Fitting a minibinder to a DUF3263 domain-containing protein from Trueperella

The chemical problem at this site was that greasy and charged groups lay side by side. The target, a DUF3263 domain-containing protein from Trueperella, offered helices on which tyrosine, methionine and leucine were interspersed with arginines. A binder had to cover the nonpolar surface without leaving those charges stranded.

The target sequence was: MTELERTILRIERGWWHLGATRDQAIRGELGMSPSKYYMLLSRMLDSERVWRADPVLVDRLRRLREGRLAERRSGEE

The starting binder, of 89 residues, was: MSERKEKFLEALEDLIRQEEKAGNEKIADILREMYDDVAEDKATSEKVEEYFDALIEEGASADLLIVLAYLIMKFDADEGYFEEDFFNQ

Predicted complex (target, then binder):
Amino acid sequence: MTELERTILRIERGWWHLGATRDQAIRGELGMSPSKYYMLLSRMLDSERVWRADPVLVDRLRRLREGRLAERRSGEE
Amino acid sequence: MSERKEKFLEALEDLIRQEEKAGNEKIADILREMYDDVAEDKATSEKVEEYFDALIEEGASADLLIVLAYLIMKFDADEGYFEEDFFNQ
């Protein structure tokens, strides 16, 4: 797992402990655009390699994403 | 490609309805602009950055942003709207 990926997991684990909003932590720790951050995070959530590094966090974030998706869908037959 | 586009637009429309139901009209407006741009094949990586900046300024929740990023990447798999070199830096 890369240093970048470790930093992203650290932000998601406790950005509120940094005394800032998530956006401020992203810009302050990584200096990357929000779109890039969330795309990297979303790709990381689909990675078994990243999941093995922090299964509890990744499972929680996966459930958050899937819960939002499941909430909106009307089924197609 | 129209199947992936249609699935993306369906999911985006669902997100728009969720935000409207929650009373988040400015966020819904930003998502509608994205919907129109994608439907007209006008979406670019620069516009996607602008959508995210605007959503965050309006106070969009992290779960919305995570889902939106997920949908964009699913849509973009073969379309090439976004460069994969994000991960090579």

Nothing was measured in the laboratory, and every structure and binding effect here is a computational prediction.

The binder laid its fourth helix along the target's Tyr38, Met39 and Arg65, with its first, third and fifth helices around the edges. A script chose the mutations, and each candidate was compared with the template, the best design up to that point.

The first candidate carried aspartate in place of Glu49 and methionine in place of Phe87. Following these mutations, predicted binding was essentially unaltered, and the template stayed. Asp49 made a hydrogen bond to the target's Ser35, which the glutamate had only grazed, while Met87 gave up the phenylalanine's contact with the target's Leu40 and Arg43. A gain may have offset a loss.

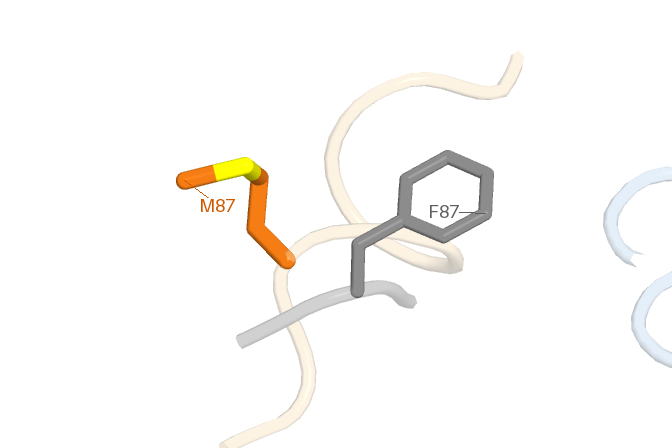
Methionine in place of Phe87, with the old binder overlaid on the new pose, old side chains gray, new ones orange and target residues blue, though none lies close enough to be drawn here. In every panel, a dashed line is a polar contact in that particular model; the text follows the consensus of the predictions, so the two can differ.

Next came leucine in place of Phe8, isoleucine in place of Gln18, alanine in place of Leu64 and glutamate in place of Met73. Once these were adopted, the modelled binder held the target more loosely. Ile18 could not keep the glutamine's hydrogen bond to the target's Arg68. Glu73 formed a salt bridge with the target's Arg43 but lost the methionine's contact with Met39 and Ser42. Either loss could have mattered, whereas positions 8 and 64 had little contact before or after.

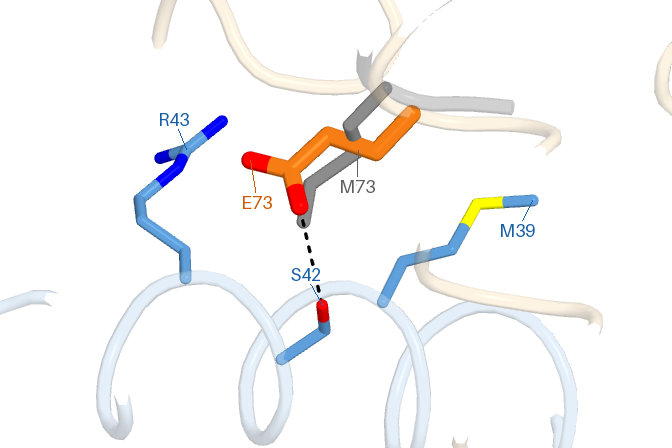
Glutamate in place of Met73, with the target's Met39, Ser42 and Arg43.

For tyrosine in place of Leu15, histidine in place of Tyr70, aspartate in place of Glu84 and leucine in place of Phe86, the model expected binding to hold roughly steady, so the template remained. Tyr15 reached the target's Arg72 and hydrogen-bonded to the backbone of Arg68. His70 gained a hydrogen bond to the target's Arg65 but let go of its Leu69, Leu86 kept the target's Met39 but lost Lys36, and Asp84 made no lasting contact. The exchanges apparently balanced.

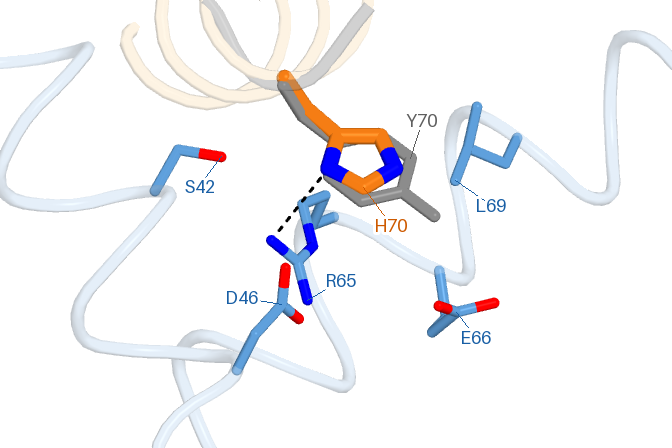
Histidine in place of Tyr70, with target residues including Arg65 and Leu69.

In the candidate with asparagine in place of Ala69, predicted recognition of the target was far poorer than in the template. The alanine's methyl group had nestled against the target's Tyr38 and Met39, and with asparagine the model could not place the binder reliably. This was the only mutation, and the likely trouble was a larger, polar group forced into a snug, nonpolar space.

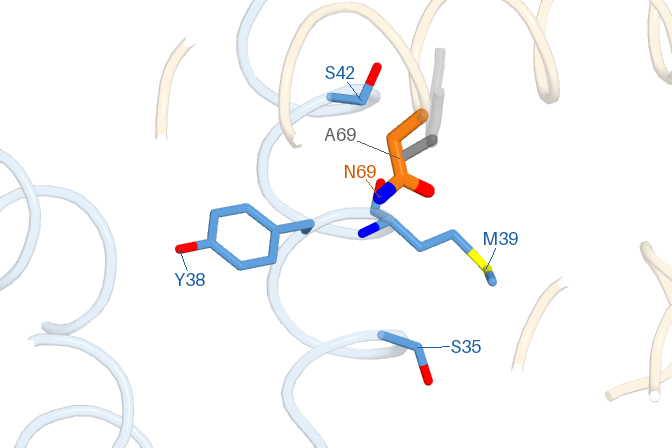
Asparagine in place of Ala69, with the target's Ser35, Tyr38, Met39 and Ser42.

Following the introduction of leucine in place of Ala62, predicted binding was enhanced, and this candidate became the template. The alanine had scarcely reached the target's Arg22. Leucine lay against the target's Arg22, Tyr38 and Leu64, presumably filling vacant space and burying nonpolar surface. That evidently outweighed small rearrangements elsewhere, including the binder's Ile66 slipping off the target's Tyr38.

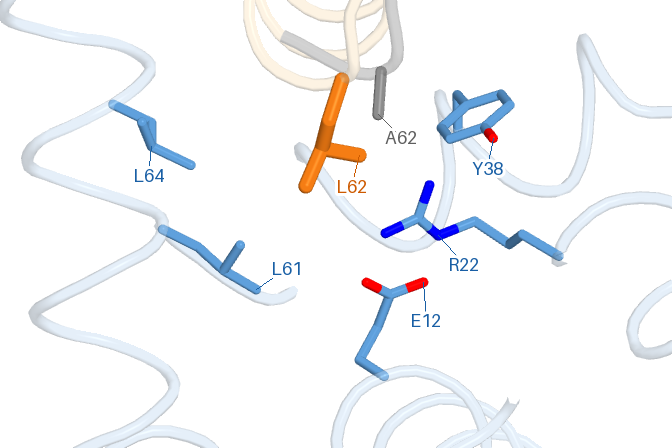
Leucine in place of Ala62, with target residues including Arg22, Tyr38 and Leu64.

The following candidate had glutamine in place of Glu49, alanine in place of Leu62, isoleucine in place of Leu65 and tyrosine in place of Phe86. Once these were in, the binder was predicted to bind much more loosely. Returning to alanine surrendered the contacts just won, and Tyr86 kept the target's Lys36 but lost Met39. Gln49 rested on the target's Ser33, and Ile65 still met its Tyr38. The reversal at 62 was an obvious suspect, though the others may have contributed.

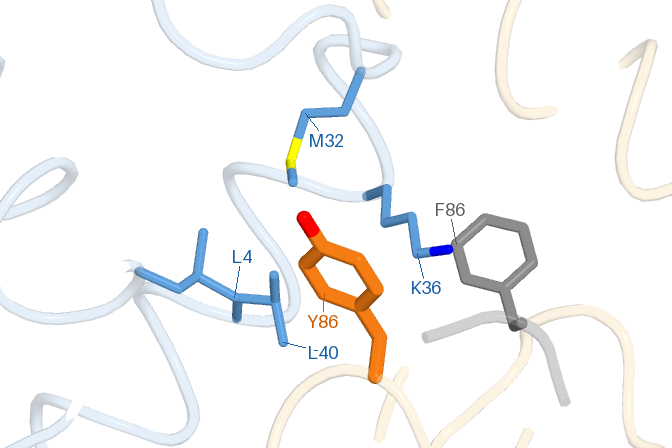
Tyrosine in place of Phe86, with the old binder overlaid on the new pose and target residues including Lys36 and Leu40.

For glutamate in place of Leu64, isoleucine in place of Leu65, and threonine in place of both Phe87 and Gln89, the model expected binding to fall. Glu64 traded nonpolar contact with the target's Arg68 for a salt bridge, and Ile65 stayed on its Tyr38. Both threonines merely brushed the target's Arg43, whereas Phe87 had covered Met39 and Leu40. Perhaps an exposed ion pair, competing with water, could not repay the lost packing.

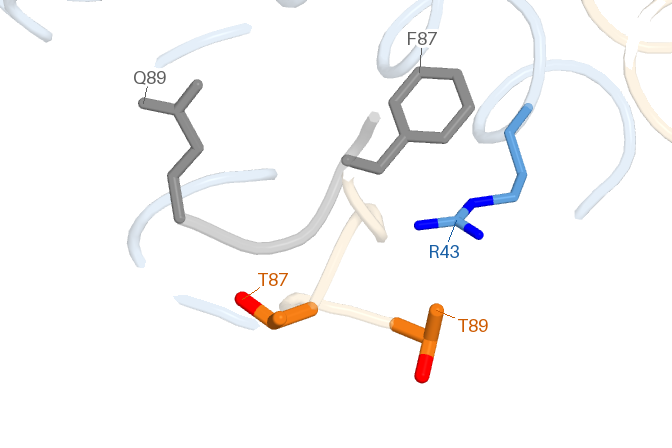
Threonines in place of Phe87 and Gln89, with the old binder overlaid on the new pose and the target's Arg43.

In the candidate with asparagine in place of Asp14 and aspartate in place of Glu49, modelled recognition improved, and both mutations entered the template. Asp49 again hydrogen-bonded to the target's Ser35. Asn14 stayed against the target's Arg72 but gave up the salt bridge. In the previous two candidates Asp14 had come near the target's Glu76, so a neutral amide may have avoided some repulsion. Neither mutation was tested alone.

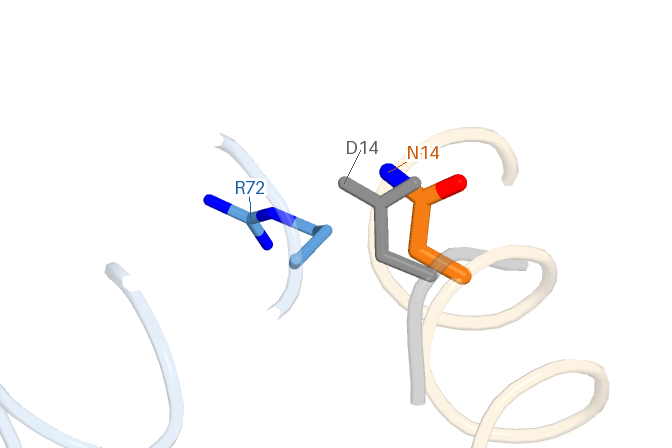
Asparagine in place of Asp14, with the target's Arg72.

Following the introduction of phenylalanine in place of both Asp53 and Ile56, predicted binding was sharply reduced. Phe53 hardly engaged the target, just skimming Arg27. Phe56 kept the isoleucine's contacts with the target's Asp23 and Pro34 and added Tyr38, but the binder's Leu62 came away from Arg22. The rings may have been too bulky for this partly charged edge.

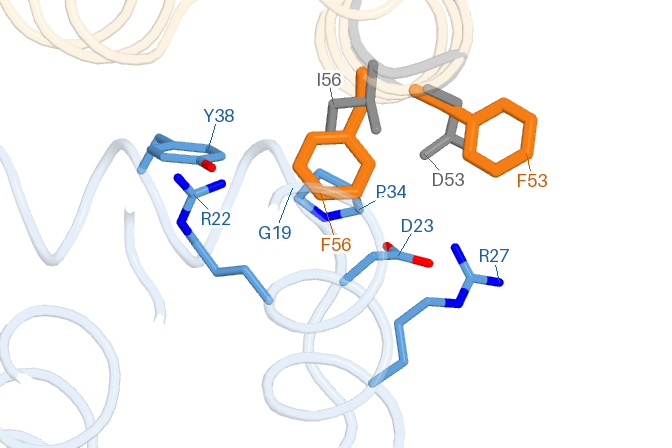
Phenylalanines in place of Ile56 and Asp53, with target residues including Asp23, Arg27, Pro34 and Tyr38.

Once methionine in place of Phe52 and valine in place of Ala69 were adopted, the modelled binder bound more loosely. Met52 still met the target's Ser35 and Tyr38, and Val69 its Tyr38 and Met39, yet the binder's Ile66 lost the target's Leu41. The branched valine may have propped the helix away, although losing the aromatic ring at 52 could also have had a cost.

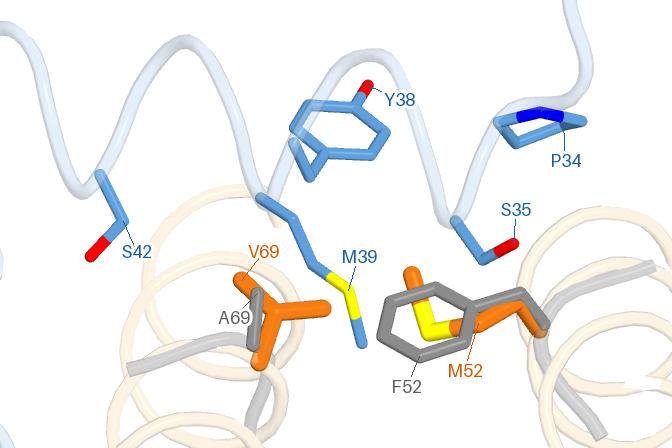
Valine in place of Ala69 and methionine in place of Phe52, with target residues including Ser35, Tyr38 and Met39.

For glutamate in place of Asp53, phenylalanine in place of Leu65, alanine in place of Val67 and leucine in place of Met73, the model expected binding to rise, and all four went into the template. The longer Glu53 recovered a salt bridge to the target's Arg27 that the aspartate had made only in some earlier designs. Phe65 put a ring against the target's Tyr38, and Leu73 preserved contact with its Met39 and Arg43. Ala67 lost the target's Arg65 but kept Arg68 and Leu69. Meanwhile, the backbone of the binder's Ile66 gained a hydrogen bond to the target's Ser42. That suggested a more closely seated helix, though no single mutation could take the credit.

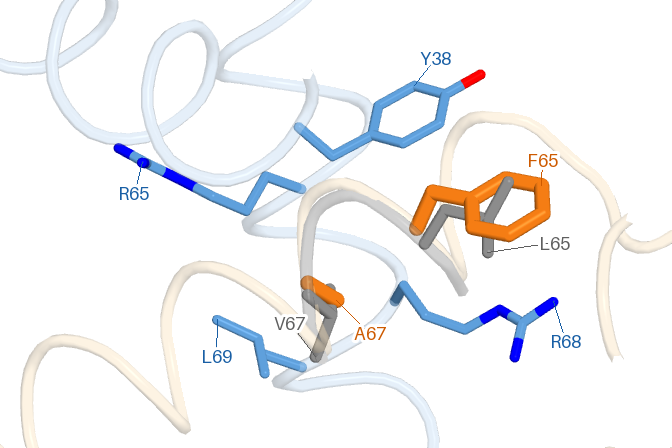
Alanine in place of Val67 and phenylalanine in place of Leu65, with the target's Tyr38, Arg65, Arg68 and Leu69.

Another candidate combined valine in place of Gln18, leucine in place of Phe52, alanine in place of Leu64 and proline in place of Lys74. Its predicted recognition was far poorer than the template's, and no dependable binding arrangement emerged. Gln18 had hydrogen-bonded to the target's Arg68, the binder's Leu64 had leaned on that arginine, and Phe52 had covered the target's Pro34, Ser35 and Tyr38. Lys74 had no lasting contact, but proline lacks a backbone amide hydrogen and may have distorted the fourth helix.

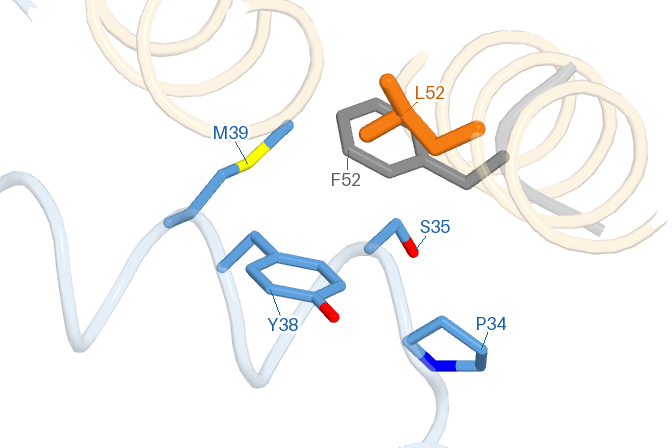
Leucine in place of Phe52, overlaid on the earlier design's pose, with the target's Pro34, Ser35, Tyr38 and Met39.

Following the introduction of valine in place of Ala67 and leucine in place of Ala69, predicted binding was greatly reduced, and again the model found no trustworthy complex. The alanines had faced the target's Arg68 and Leu69, and its Tyr38 and Met39, respectively. Earlier templates had accommodated valine at 67, so suspicion fell mainly on the binder's Leu69. Even a nonpolar side chain there seemed able to crowd the interface.

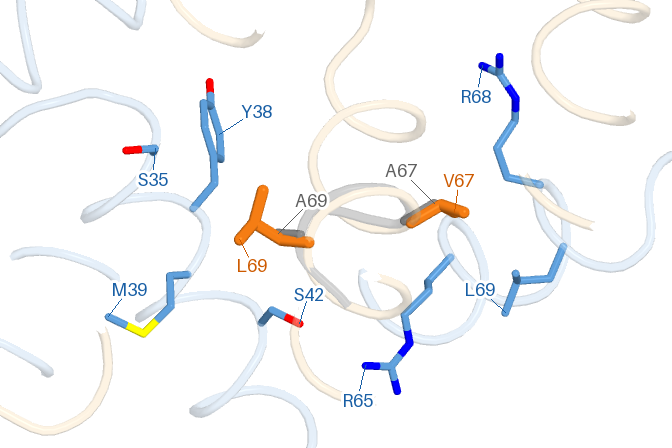
Valine in place of Ala67 and leucine in place of Ala69, with target residues including Tyr38, Met39, Arg68 and Leu69.

Once asparagine in place of Asp49 and isoleucine in place of Ala69 were adopted, the binder was expected to bind far more loosely. Asn49 kept the hydrogen bond to the target's Ser35, and Ile69 still touched its Tyr38 and Met39. However, the binder's Leu62 lost Tyr38, and its Ile66 lost both Leu41 and the backbone bond to Ser42. This looked like extra bulk at 69 levering the helix off the target.

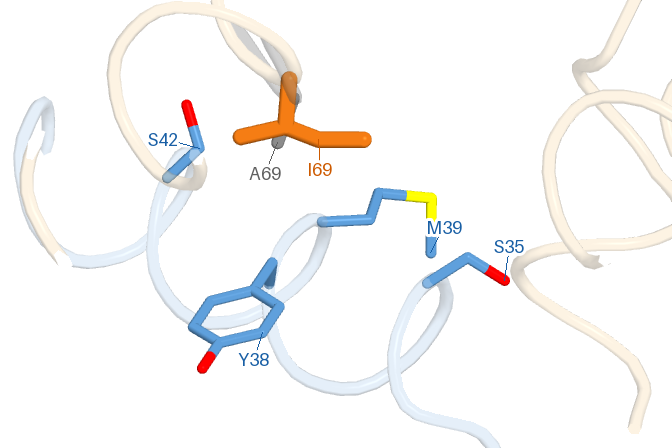
Isoleucine in place of Ala69, with the target's Ser35, Tyr38, Met39 and Ser42.

For isoleucine in place of Val48, the model expected binding to stay about level, and the template was retained. Both side chains only skirted the target's Ser35 and Met39, so the extra carbon presumably found little to bury.

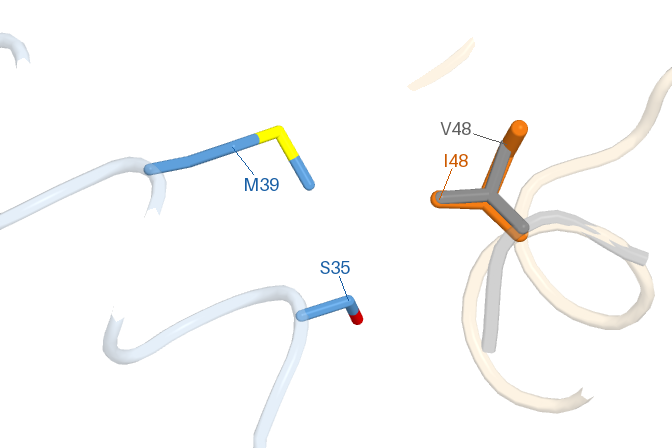
Isoleucine in place of Val48, with the target's Ser35 and Met39.

In the candidate with phenylalanine in place of both Lys21 and Glu83, threonine in place of Ile66 and leucine in place of Ala67, predicted recognition was much poorer than in the template. Neither phenylalanine engaged the target. The smaller, polar Thr66 retained only faint contact with the target's Leu41, Ser42 and Arg65. Leu67 reached Arg65, but the binder's Tyr70 and Leu71 both lost the target's Leu69. Too little side chain at 66 and too much at 67 may have unseated the helix.

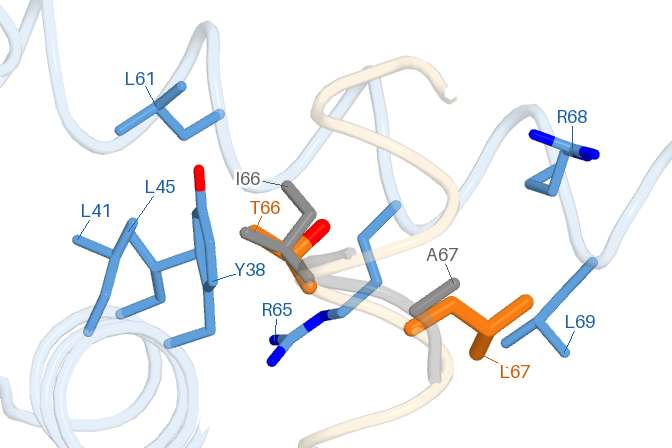
Threonine in place of Ile66 and leucine in place of Ala67, with target residues including Leu41, Arg65, Arg68 and Leu69.

The best design overall was therefore the template carrying Asn14, Asp49, Glu53, Leu62, Phe65, Ala67 and Leu73. It was predicted to bind far better than the starting design, with a confidently modelled interface.

Its sequence was: MSERKEKFLEALENLIRQEEKAGNEKIADILREMYDDVAEDKATSEKVDEYFEALIEEGASLDLFIALAYLILKFDADEGYFEEDFFNQ

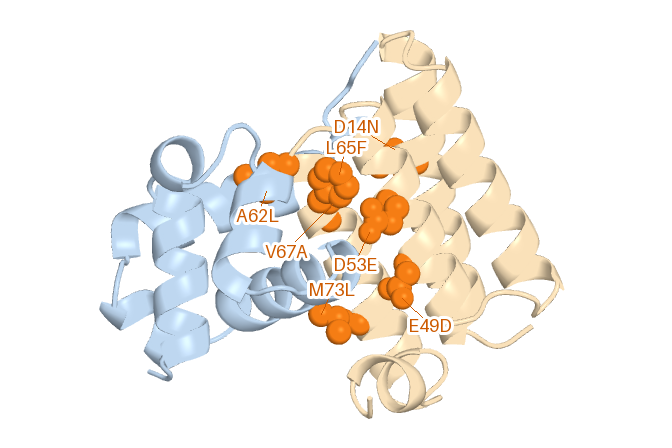
The whole final complex, with the target pale blue, the binder pale orange and the side chains that differ from the start as orange spheres.

What the predictions favored, above all, was a closely seated, largely nonpolar fourth helix. On the binder, that meant leucine at 62 against the target's Arg22 and Tyr38, isoleucine at 66 against its Leu41 and Arg65, and alanine at 69 facing its Tyr38 and Met39. Leucine at 62 and alanine at 69 had the clearest support, from single mutations. Phenylalanine at 65, alanine at 67 and leucine at 73 were favored as part of a group.

Around that core, the favored binder kept Phe52, Phe86 and Phe87 over the target's stretch from Pro34 to Met39. Its polar groups had definite partners: Asp49 with the target's Ser35, Glu53 with Arg27, and Gln18, Glu19 and Asp63 with Arg68. The predictions argued against anything larger than alanine at 69. More tentatively, they argued against polar residues at 66 and 73, paired aromatic rings at 53 and 56, proline within the fourth helix, and giving up nonpolar packing for a salt bridge.